The target was Superkiller, and the binder was a helical minibinder of 73 residues.

Target sequence: MSKQYLTAHTIDNAHESAIYALGVTAEYTLTGSGSSAIKLHSTRDPTHPLLHTFDDAHKLGCHHIAVSKTGKRAVSAGFDGRMKIWDLENLEPNQEITSASKDGKTWPISLSADGSRCITGSHNGRVKVWDLDKTPVLQLREYETKNVFAMCVDLSSDGKLAASGHENGGVYIFNNETGRMAHSITGLIKPVRAVAFSPASKLLAVGGDFQVIAIYDVRSGEQVFNLVGHTSWVFSISWSETGHFLATSAFDGKTKVWSIESRSCVTTLGESGKPVFQVSFLPKLGSGEDLVTVGSSITYYREASGAQNG

Starting binder: MDRKELEAAVEEFEEALRRYKEEHPEDSDEVDDLMEILNIMRRVFKPDNPEFVEPFAEFLEILKREFDKMEEQ

Structure prediction before any mutation:
Amino acid sequence: MSKQYLTAHTIDNAHESAIYALGVTAEYTLTGSGSSAIKLHSTRDPTHPLLHTFDDAHKLGCHHIAVSKTGKRAVSAGFDGRMKIWDLENLEPNQEITSASKDGKTWPISLSADGSRCITGSHNGRVKVWDLDKTPVLQLREYETKNVFAMCVDLSSDGKLAASGHENGGVYIFNNETGRMAHSITGLIKPVRAVAFSPASKLLAVGGDFQVIAIYDVRSGEQVFNLVGHTSWVFSISWSETGHFLATSAFDGKTKVWSIESRSCVTTLGESGKPVFQVSFLPKLGSGEDLVTVGSSITYYREASGAQNG
Amino acid sequence: MDRKELEAAVEEFEEALRRYKEEHPEDSDEVDDLMEILNIMRRVFKPDNPEFVEPFAEFLEILKREFDKMEEQ
Repeated sequence: MSKQYLTAHTIDNAHESAIYALGVTAEYTLTGSGSSAIKLHSTRDPTHPLLHTFDDAHKLGCHHIAVSKTGKRAVSAGFDGRMKIWDLENLEPNQEITSASKDGKTWPISLSADGSRCITGSHNGRVKVWDLDKTPVLQLREYETKNVFAMCVDLSSDGKLAASGHENGGVYIFNNETGRMAHSITGLIKPVRAVAFSPASKLLAVGGDFQVIAIYDVRSGEQVFNLVGHTSWVFSISWSETGHFLATSAFDGKTKVWSIESRSCVTTLGESGKPVFQVSFLPKLGSGEDLVTVGSSITYYREASGAQNG
Repeated sequence: MDRKELEAAVEEFEEALRRYKEEHPEDSDEVDDLMEILNIMRRVFKPDNPEFVEPFAEFLEILKREFDKMEEQ
């Protein structure tokens, strides 16, 4: 049984360059590119108009955005190594997260569901957890990862677990309550570009420059299965809110939706053949599990199942 | 731009950065920063892969514009 999607809306030329960064709340779709601005389009309005722009957010451009599930906070990371916190209720800048220059430039970021905790990774392999509710922002944890480029990170929804993926194929799961490594996952020998906890944090999905999406049991650290079908580098992984589906986007312009139950690809999206740098399920605003992707354009997909059969 | 043209452009930019650093040691930190950013992007986009040539070339132009501003001061 396939899960059906229709292209609902495409925004071309939203940025002057390729779009690398995406964060989605019920109200806003935040995007960042090689240009200096972060742009906020409406998530709920079906024409997705531009609602706000954070001008000059990152001088050299923005490569990562993370949002809280509450929709009240965003964090962005720029190519210049700066990390900025945004108040989405008032549409204003807030504090910056400042790291020592010896720790390297920040690359991936993720937020806890309530927005109180942020995890960051650096090109020198530093993985740090921050308390964003402090003024100034407080570093709570620093995890050593053999000084290998941390290309992706994620926090579990409750902020109690963290994961990092590295250029050498290393994947780590950390317990933020104890400050200790829970698992060191080996066997992937190519860059890991995406890690994502399932909503209940029972599974960790891992993707990158290898041929599969590897699925691990978080409690045991053991691999459970692989999702096979991508033939190019996977940049982004997003779980549906139920945890029954996974969306993955790749360099070849393909975005795939996978059923966890059947362990197989149920649909493939992609019109342009150009890289899709991020994919996200939208927060549920109705009955469907809609998607947004970014690369050369911002593209919204509406799920066709369940509402009508024409 | 093909991959060989991009490689030559990167080498030319690296050489310009090194020359500027030698001539303007007071700007060493800024030059080292641009070089570090360039090297991070090589690891992310891996421009020896033909499909990454265009995204990497776009980024290189951004760095060149920042360097041009530094030189004009």

The target's site combined strand residues, including Tyr20, Trp107 and Phe277, with loops carrying Lys59, Leu60, Phe79, Lys105, His123, Phe149, Trp233 and Phe251. The binder met it through helix 2, helix 3 and their connecting loop. All structures and outcomes here were computed, and none was tested experimentally.

Trial 1 made the swaps p.Phe45Trp and p.Pro55Leu. Predicted target engagement improved relative to the starting design. In helix 2, Trp45 kept the target's Tyr20 and exchanged Phe277 for Phe79. In helix 3, Leu55 settled against the target's Phe277, where proline had only grazed Tyr20. Together they probably covered this aromatic patch better, and both entered the running best.

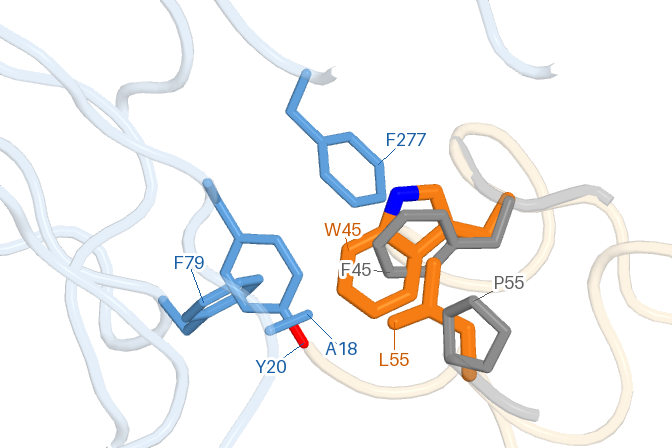
Swaps p.Phe45Trp and p.Pro55Leu beside target Tyr20, Phe79 and Phe277, with old side chains gray, new ones orange and target residues blue. Throughout, dashed lines are the polar contacts of just the one model drawn; some don't hold up in repeat predictions, and the text doesn't count them.

In trial 2, after p.Asn49Leu, p.Phe52Asn and p.Ile62Thr, predicted binding remained comparable, and the running best stood. Loop residue 49 still only brushed the target's Trp233. Asn52 kept the target's Phe251 but lost Trp233 and Phe235, while Thr62 left Leu60 and loosened against Gly34. These helix 3 contacts seemed dispensable in this combination.

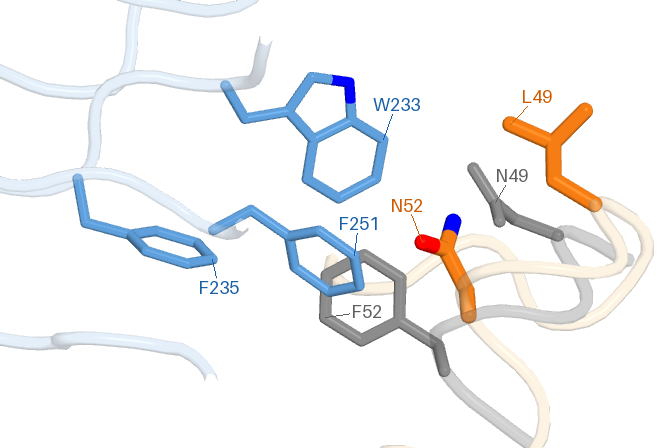
Swaps p.Phe52Asn and p.Asn49Leu near target Trp233, Phe235 and Phe251.

Trial 3 introduced p.Asp33Pro and p.Ile40Pro. The modelled hold became far looser. Position 33 lost its salt bridge to the target's Lys105, and position 40 kept His123 but gave up Lys105 and Phe149. Proline lacks a backbone NH, so helix 2 may also have suffered.

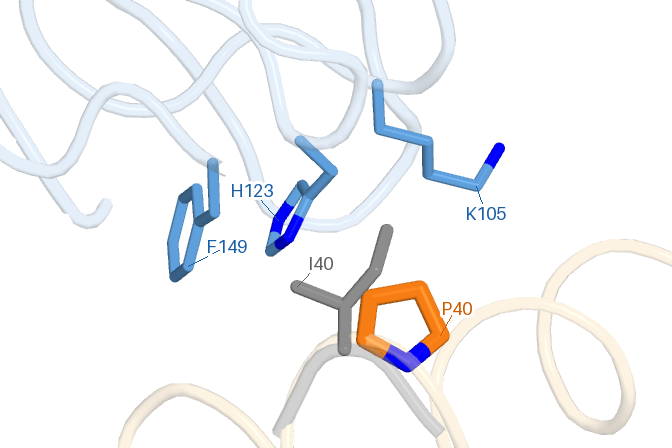
Swap p.Ile40Pro with target Lys105, His123 and Phe149.

Trial 4 tested p.Leu55Asp alone. Predicted engagement was greatly reduced. Leucine had rested against the target's Phe277, whereas aspartate only skimmed that ring, Ala18 and Tyr20. A short, charged side chain was probably a poor match for this nonpolar surface.

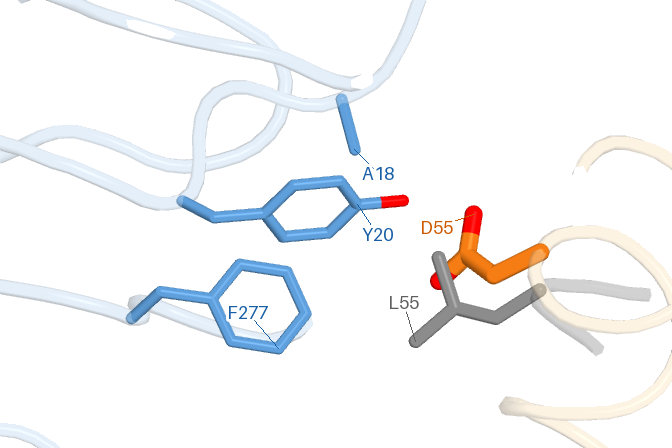
Swap p.Leu55Asp with target Ala18, Tyr20 and Phe277.

After p.Glu36Tyr and p.Glu58Gln in trial 5, computed binding deteriorated sharply. Tyr36 still lay against the target's Lys105 and His123, but without glutamate's salt bridge and hydrogen bond. Gln58 left the target's Ser17 and scarcely reached Ala18. Both swaps removed a negative charge, and either could have been responsible.

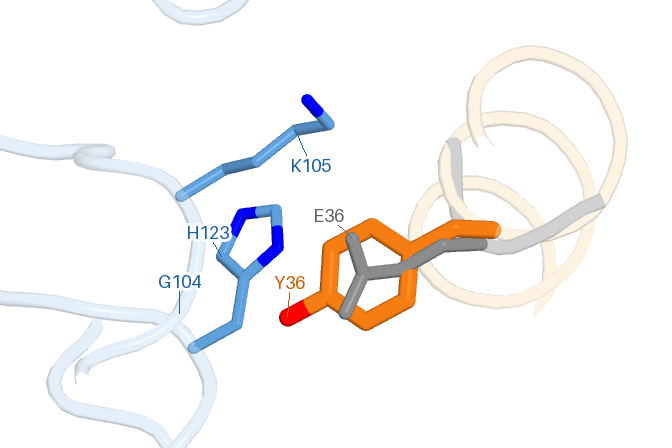
Swap p.Glu36Tyr beside target Lys105 and His123.

Trial 6 paired p.Glu51Tyr with p.Phe52Met. The predicted hold was neither tighter nor looser, so neither was kept. Tyr51 met the target's Phe251 as glutamate had, and Met52 preserved contact with Trp233, Phe235 and Phe251. Flexible, nonpolar methionine apparently stood in for the ring.

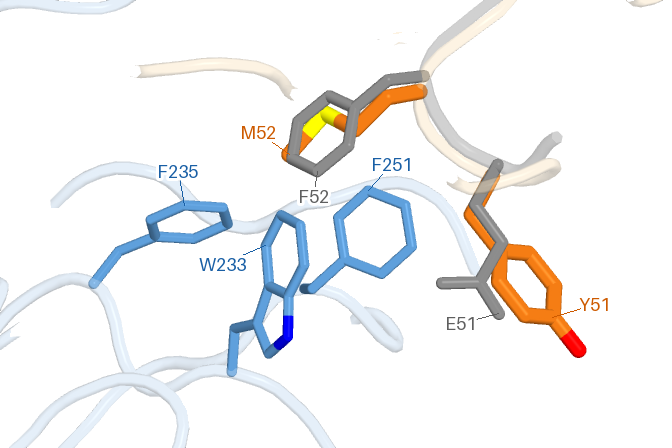
Swaps p.Phe52Met and p.Glu51Tyr among target Trp233, Phe235 and Phe251.

Trial 7 combined p.Met41Phe, p.Phe59Met and p.Glu66Tyr. Predicted engagement fell far below the running best. Phe41 kept the target's Phe79 but lost Trp107, and Met59 made only faint contact with Phe79. Tyr66 lay against the target's Lys59 and Leu60, but offered no charge to complement the lysine. Disturbed packing around Phe79 was one plausible cause.

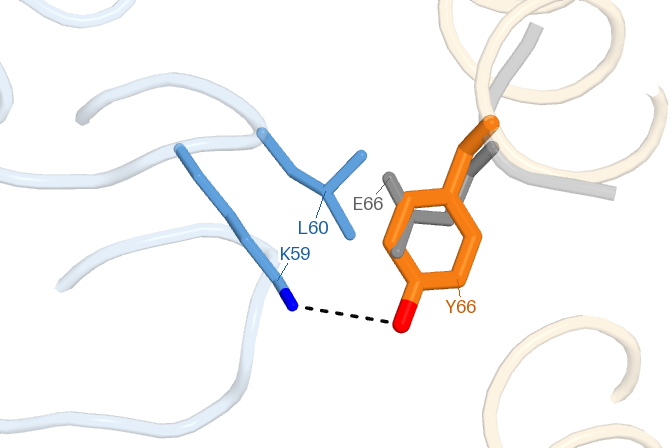
Swap p.Glu66Tyr next to target Lys59 and Leu60.

With p.Glu58His and p.Glu66Ser in trial 8, modelled binding deteriorated markedly. His58 retained the target's Ser17, but the short Ser66 lost Leu60 and hardly reached Lys59. Helix 3 had shed both reach and negative charge, which may explain the drop.

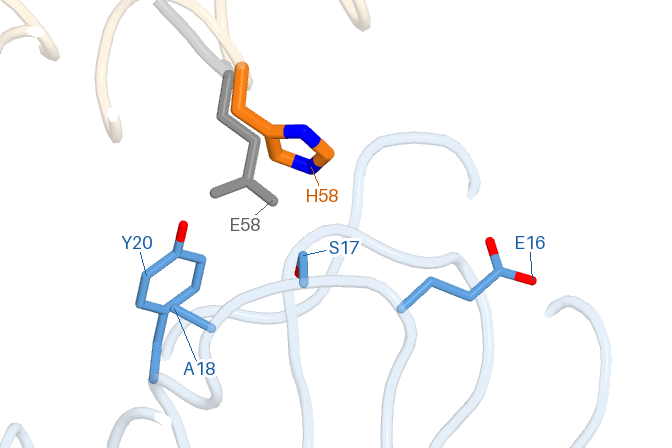
Swap p.Glu58His near target Ser17, Ala18 and Tyr20.

Trial 9 brought p.Ile37Tyr and p.Ile40Val. The predicted hold was looser. Tyr37 kept the target's Lys105, added Phe79 and hydrogen-bonded to the backbone of Gly78 and Thr106, while the smaller Val40 lost Lys105. The new bonds did not secure a gain, perhaps because tyrosine crowded the site or valine underfilled it.

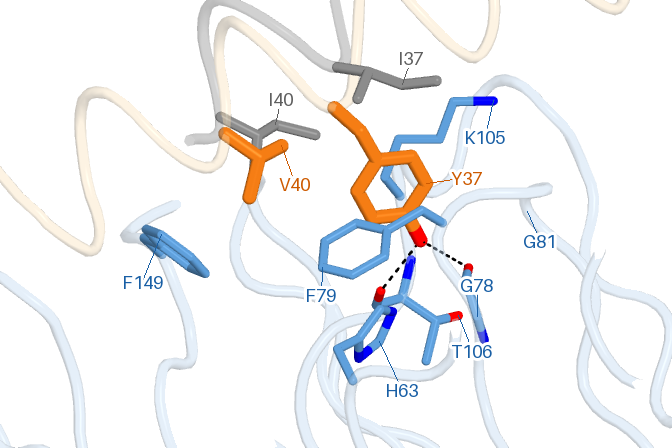
Swaps p.Ile37Tyr and p.Ile40Val near target Gly78, Phe79, Lys105 and Thr106.

Trial 10 made the single swap p.Met41Val. Predicted engagement improved, and this became the running best. Val41 kept the target's Phe79 and relinquished Trp107, which the binder's Ile40 picked up. The binder's Val44 also gained the target's Met151, and its Glu66 regained Lys59. The compact side chain may have let helix 2 seat better, as a bulky phenylalanine might not.

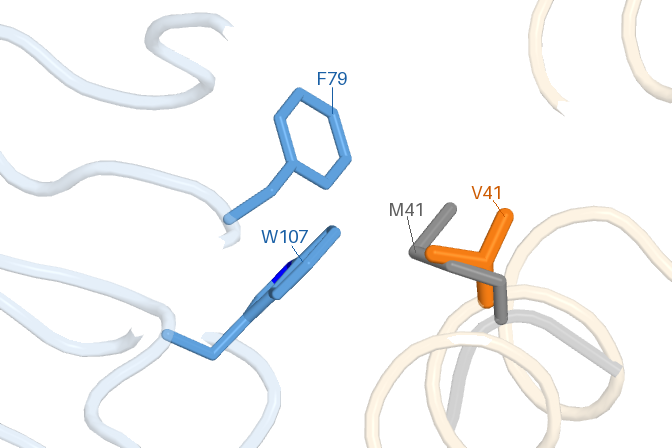
Swap p.Met41Val with target Phe79 and Trp107.

Following p.Phe59Ile and p.Glu66Arg in trial 11, predicted binding deteriorated steeply. Ile59 still met the target's Phe79. Arg66 kept the target's Leu60 but lost Lys59, salt bridge included. Placing a positive charge near that lysine was a likely penalty, though the missing ring at 59 could also have mattered.

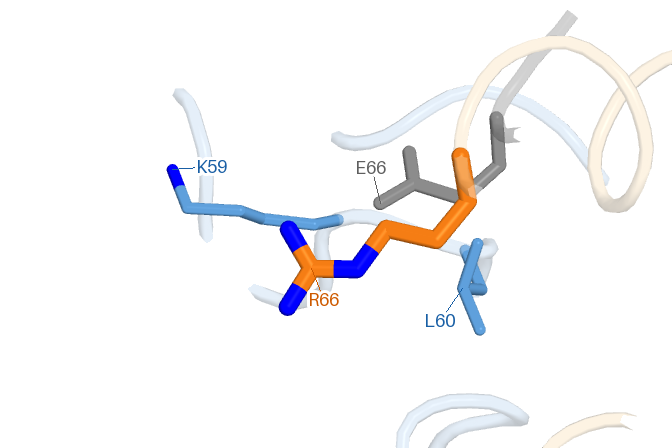
Swap p.Glu66Arg beside target Lys59 and Leu60.

Trial 12 comprised p.Glu36Asn, p.Glu54Asp and p.Ile62Met. The computed hold was much looser. Asn36 lost the target's His123 and the salt bridge to Lys105, Asp54 lost a marginal contact with Lys274, and Met62 kept Gly34 but not Leu60. Since position 62 had given up Leu60 without evident cost in trial 2, suspicion fell mainly on position 36.

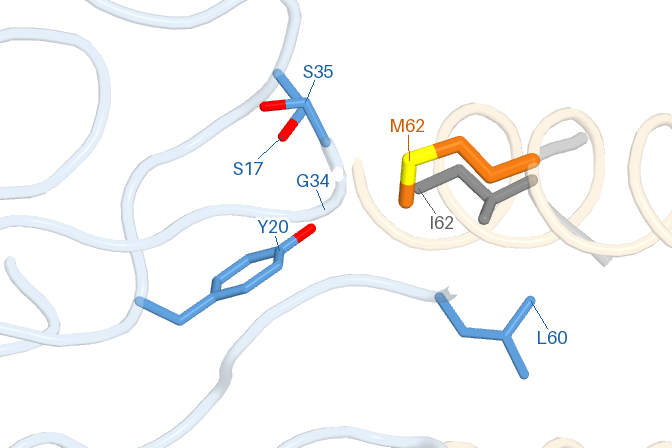
Swap p.Ile62Met near target Gly34 and Leu60.

Trial 13 applied p.Tyr20Phe to the binder's helix 1. Predicted engagement was comparable to the running best, which was retained. Neither ring made lasting contact with the target, so the hydroxyl probably mattered little to the interface.

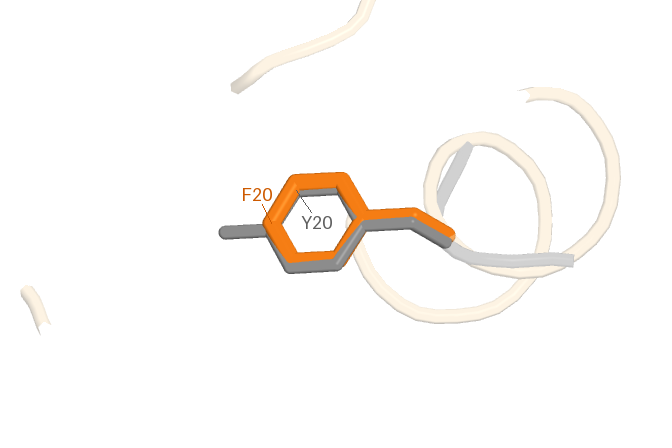
Binder swap p.Tyr20Phe, with no target residue near enough to draw.

After p.Arg3Val, p.Asn49Leu and p.Phe52Thr in trial 14, predicted binding improved, and all three joined the running best. Leu49 now rested on the target's Trp233, and Thr52 kept Trp233 and Phe251 while releasing Phe235. Position 3, in helix 1, stayed off the interface. Leu49 had only brushed Trp233 in trial 2, so its fit may have depended on its neighbours; no swap could be credited alone.

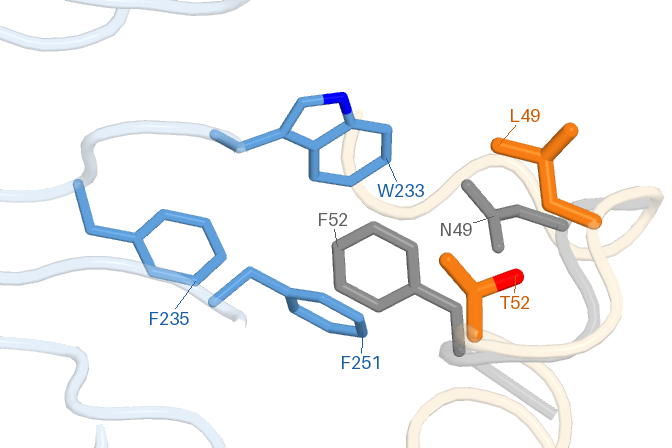
Swaps p.Phe52Thr and p.Asn49Leu with target Trp233, Phe235 and Phe251.

Trial 15 joined p.Ile37Tyr with p.Glu58Tyr. The modelled hold was far looser. Tyr37 added the target's Gly81 and a hydrogen bond to the Thr106 backbone. Tyr58 kept the target's Ser17 but lost glutamate's hydrogen bond to the Ala18 backbone, and the binder's Leu49 slipped off Trp233. The larger rings may have shifted the binder.

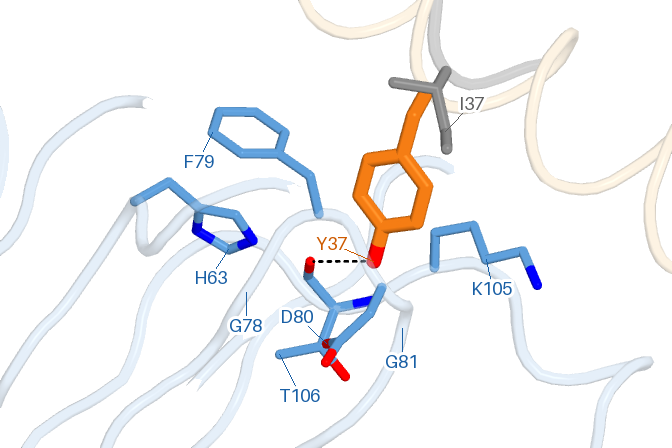
Swap p.Ile37Tyr among target Phe79, Gly81, Lys105 and Thr106.

Trial 16 tested p.Leu34Trp and p.Leu55Phe. Predicted engagement was reduced. In helix 2, Trp34 lost leucine's slight contact with the target's Leu60. Phe55 extended from the target's Phe277 to Ala18 and Pro275, but the binder's Glu66 lost its salt bridge to Lys59. Extra bulk possibly displaced helix 3, although the contacts left the cause unsettled.

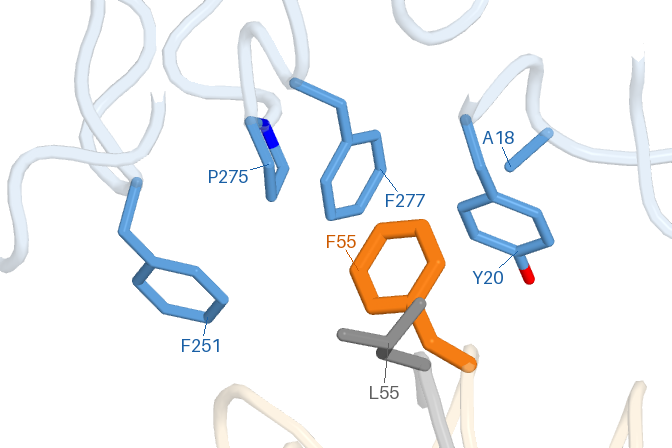
Swap p.Leu55Phe near target Ala18, Pro275 and Phe277.

The best design overall came from trial 14 and carried p.Arg3Val, p.Met41Val, p.Phe45Trp, p.Asn49Leu, p.Phe52Thr and p.Pro55Leu. It was predicted to bind far better than the start, with a confidently modelled interface.

Final binder: MDVKELEAAVEEFEEALRRYKEEHPEDSDEVDDLMEILNIVRRVWKPDLPETVELFAEFLEILKREFDKMEEQ

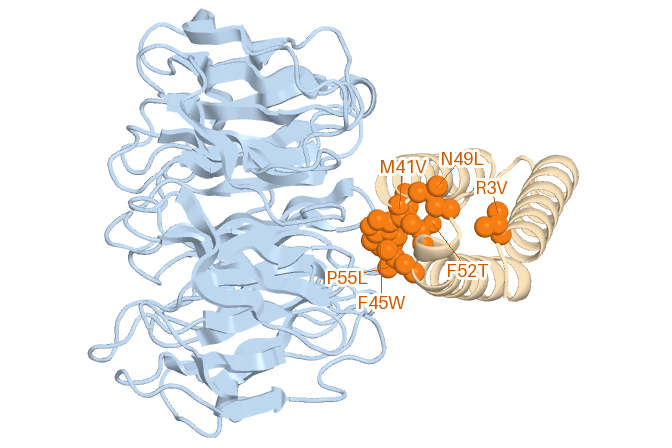
The final complex, with the target pale blue, the binder pale orange and side chains differing from the start as orange spheres.

The predictions favored a nonpolar core on the binder: Ile37, compact Val41, Trp45 and Phe59 around the target's Phe79, Ile40 and Val44 against Trp107 and Phe149, and Leu55 on Phe277. Beside the target's Trp233 they accepted Leu49 with a small Thr52; position 52 needed no ring.

Around that core they favored acidic binder residues: Asp33 and Glu36 for the target's Lys105, Glu66 for Lys59, and Glu58 by the Ala18 backbone. Every trial replacing one of these fared far worse, though always with other swaps present. The binder's Arg43 and Lys46, never varied, paired with the target's Glu167 and Asp209. The predictions argued against aspartate at 55 and, from combined swaps only, against prolines in helix 2, a positive charge at 66, and added aromatic bulk at 34, 37, 41 or 55.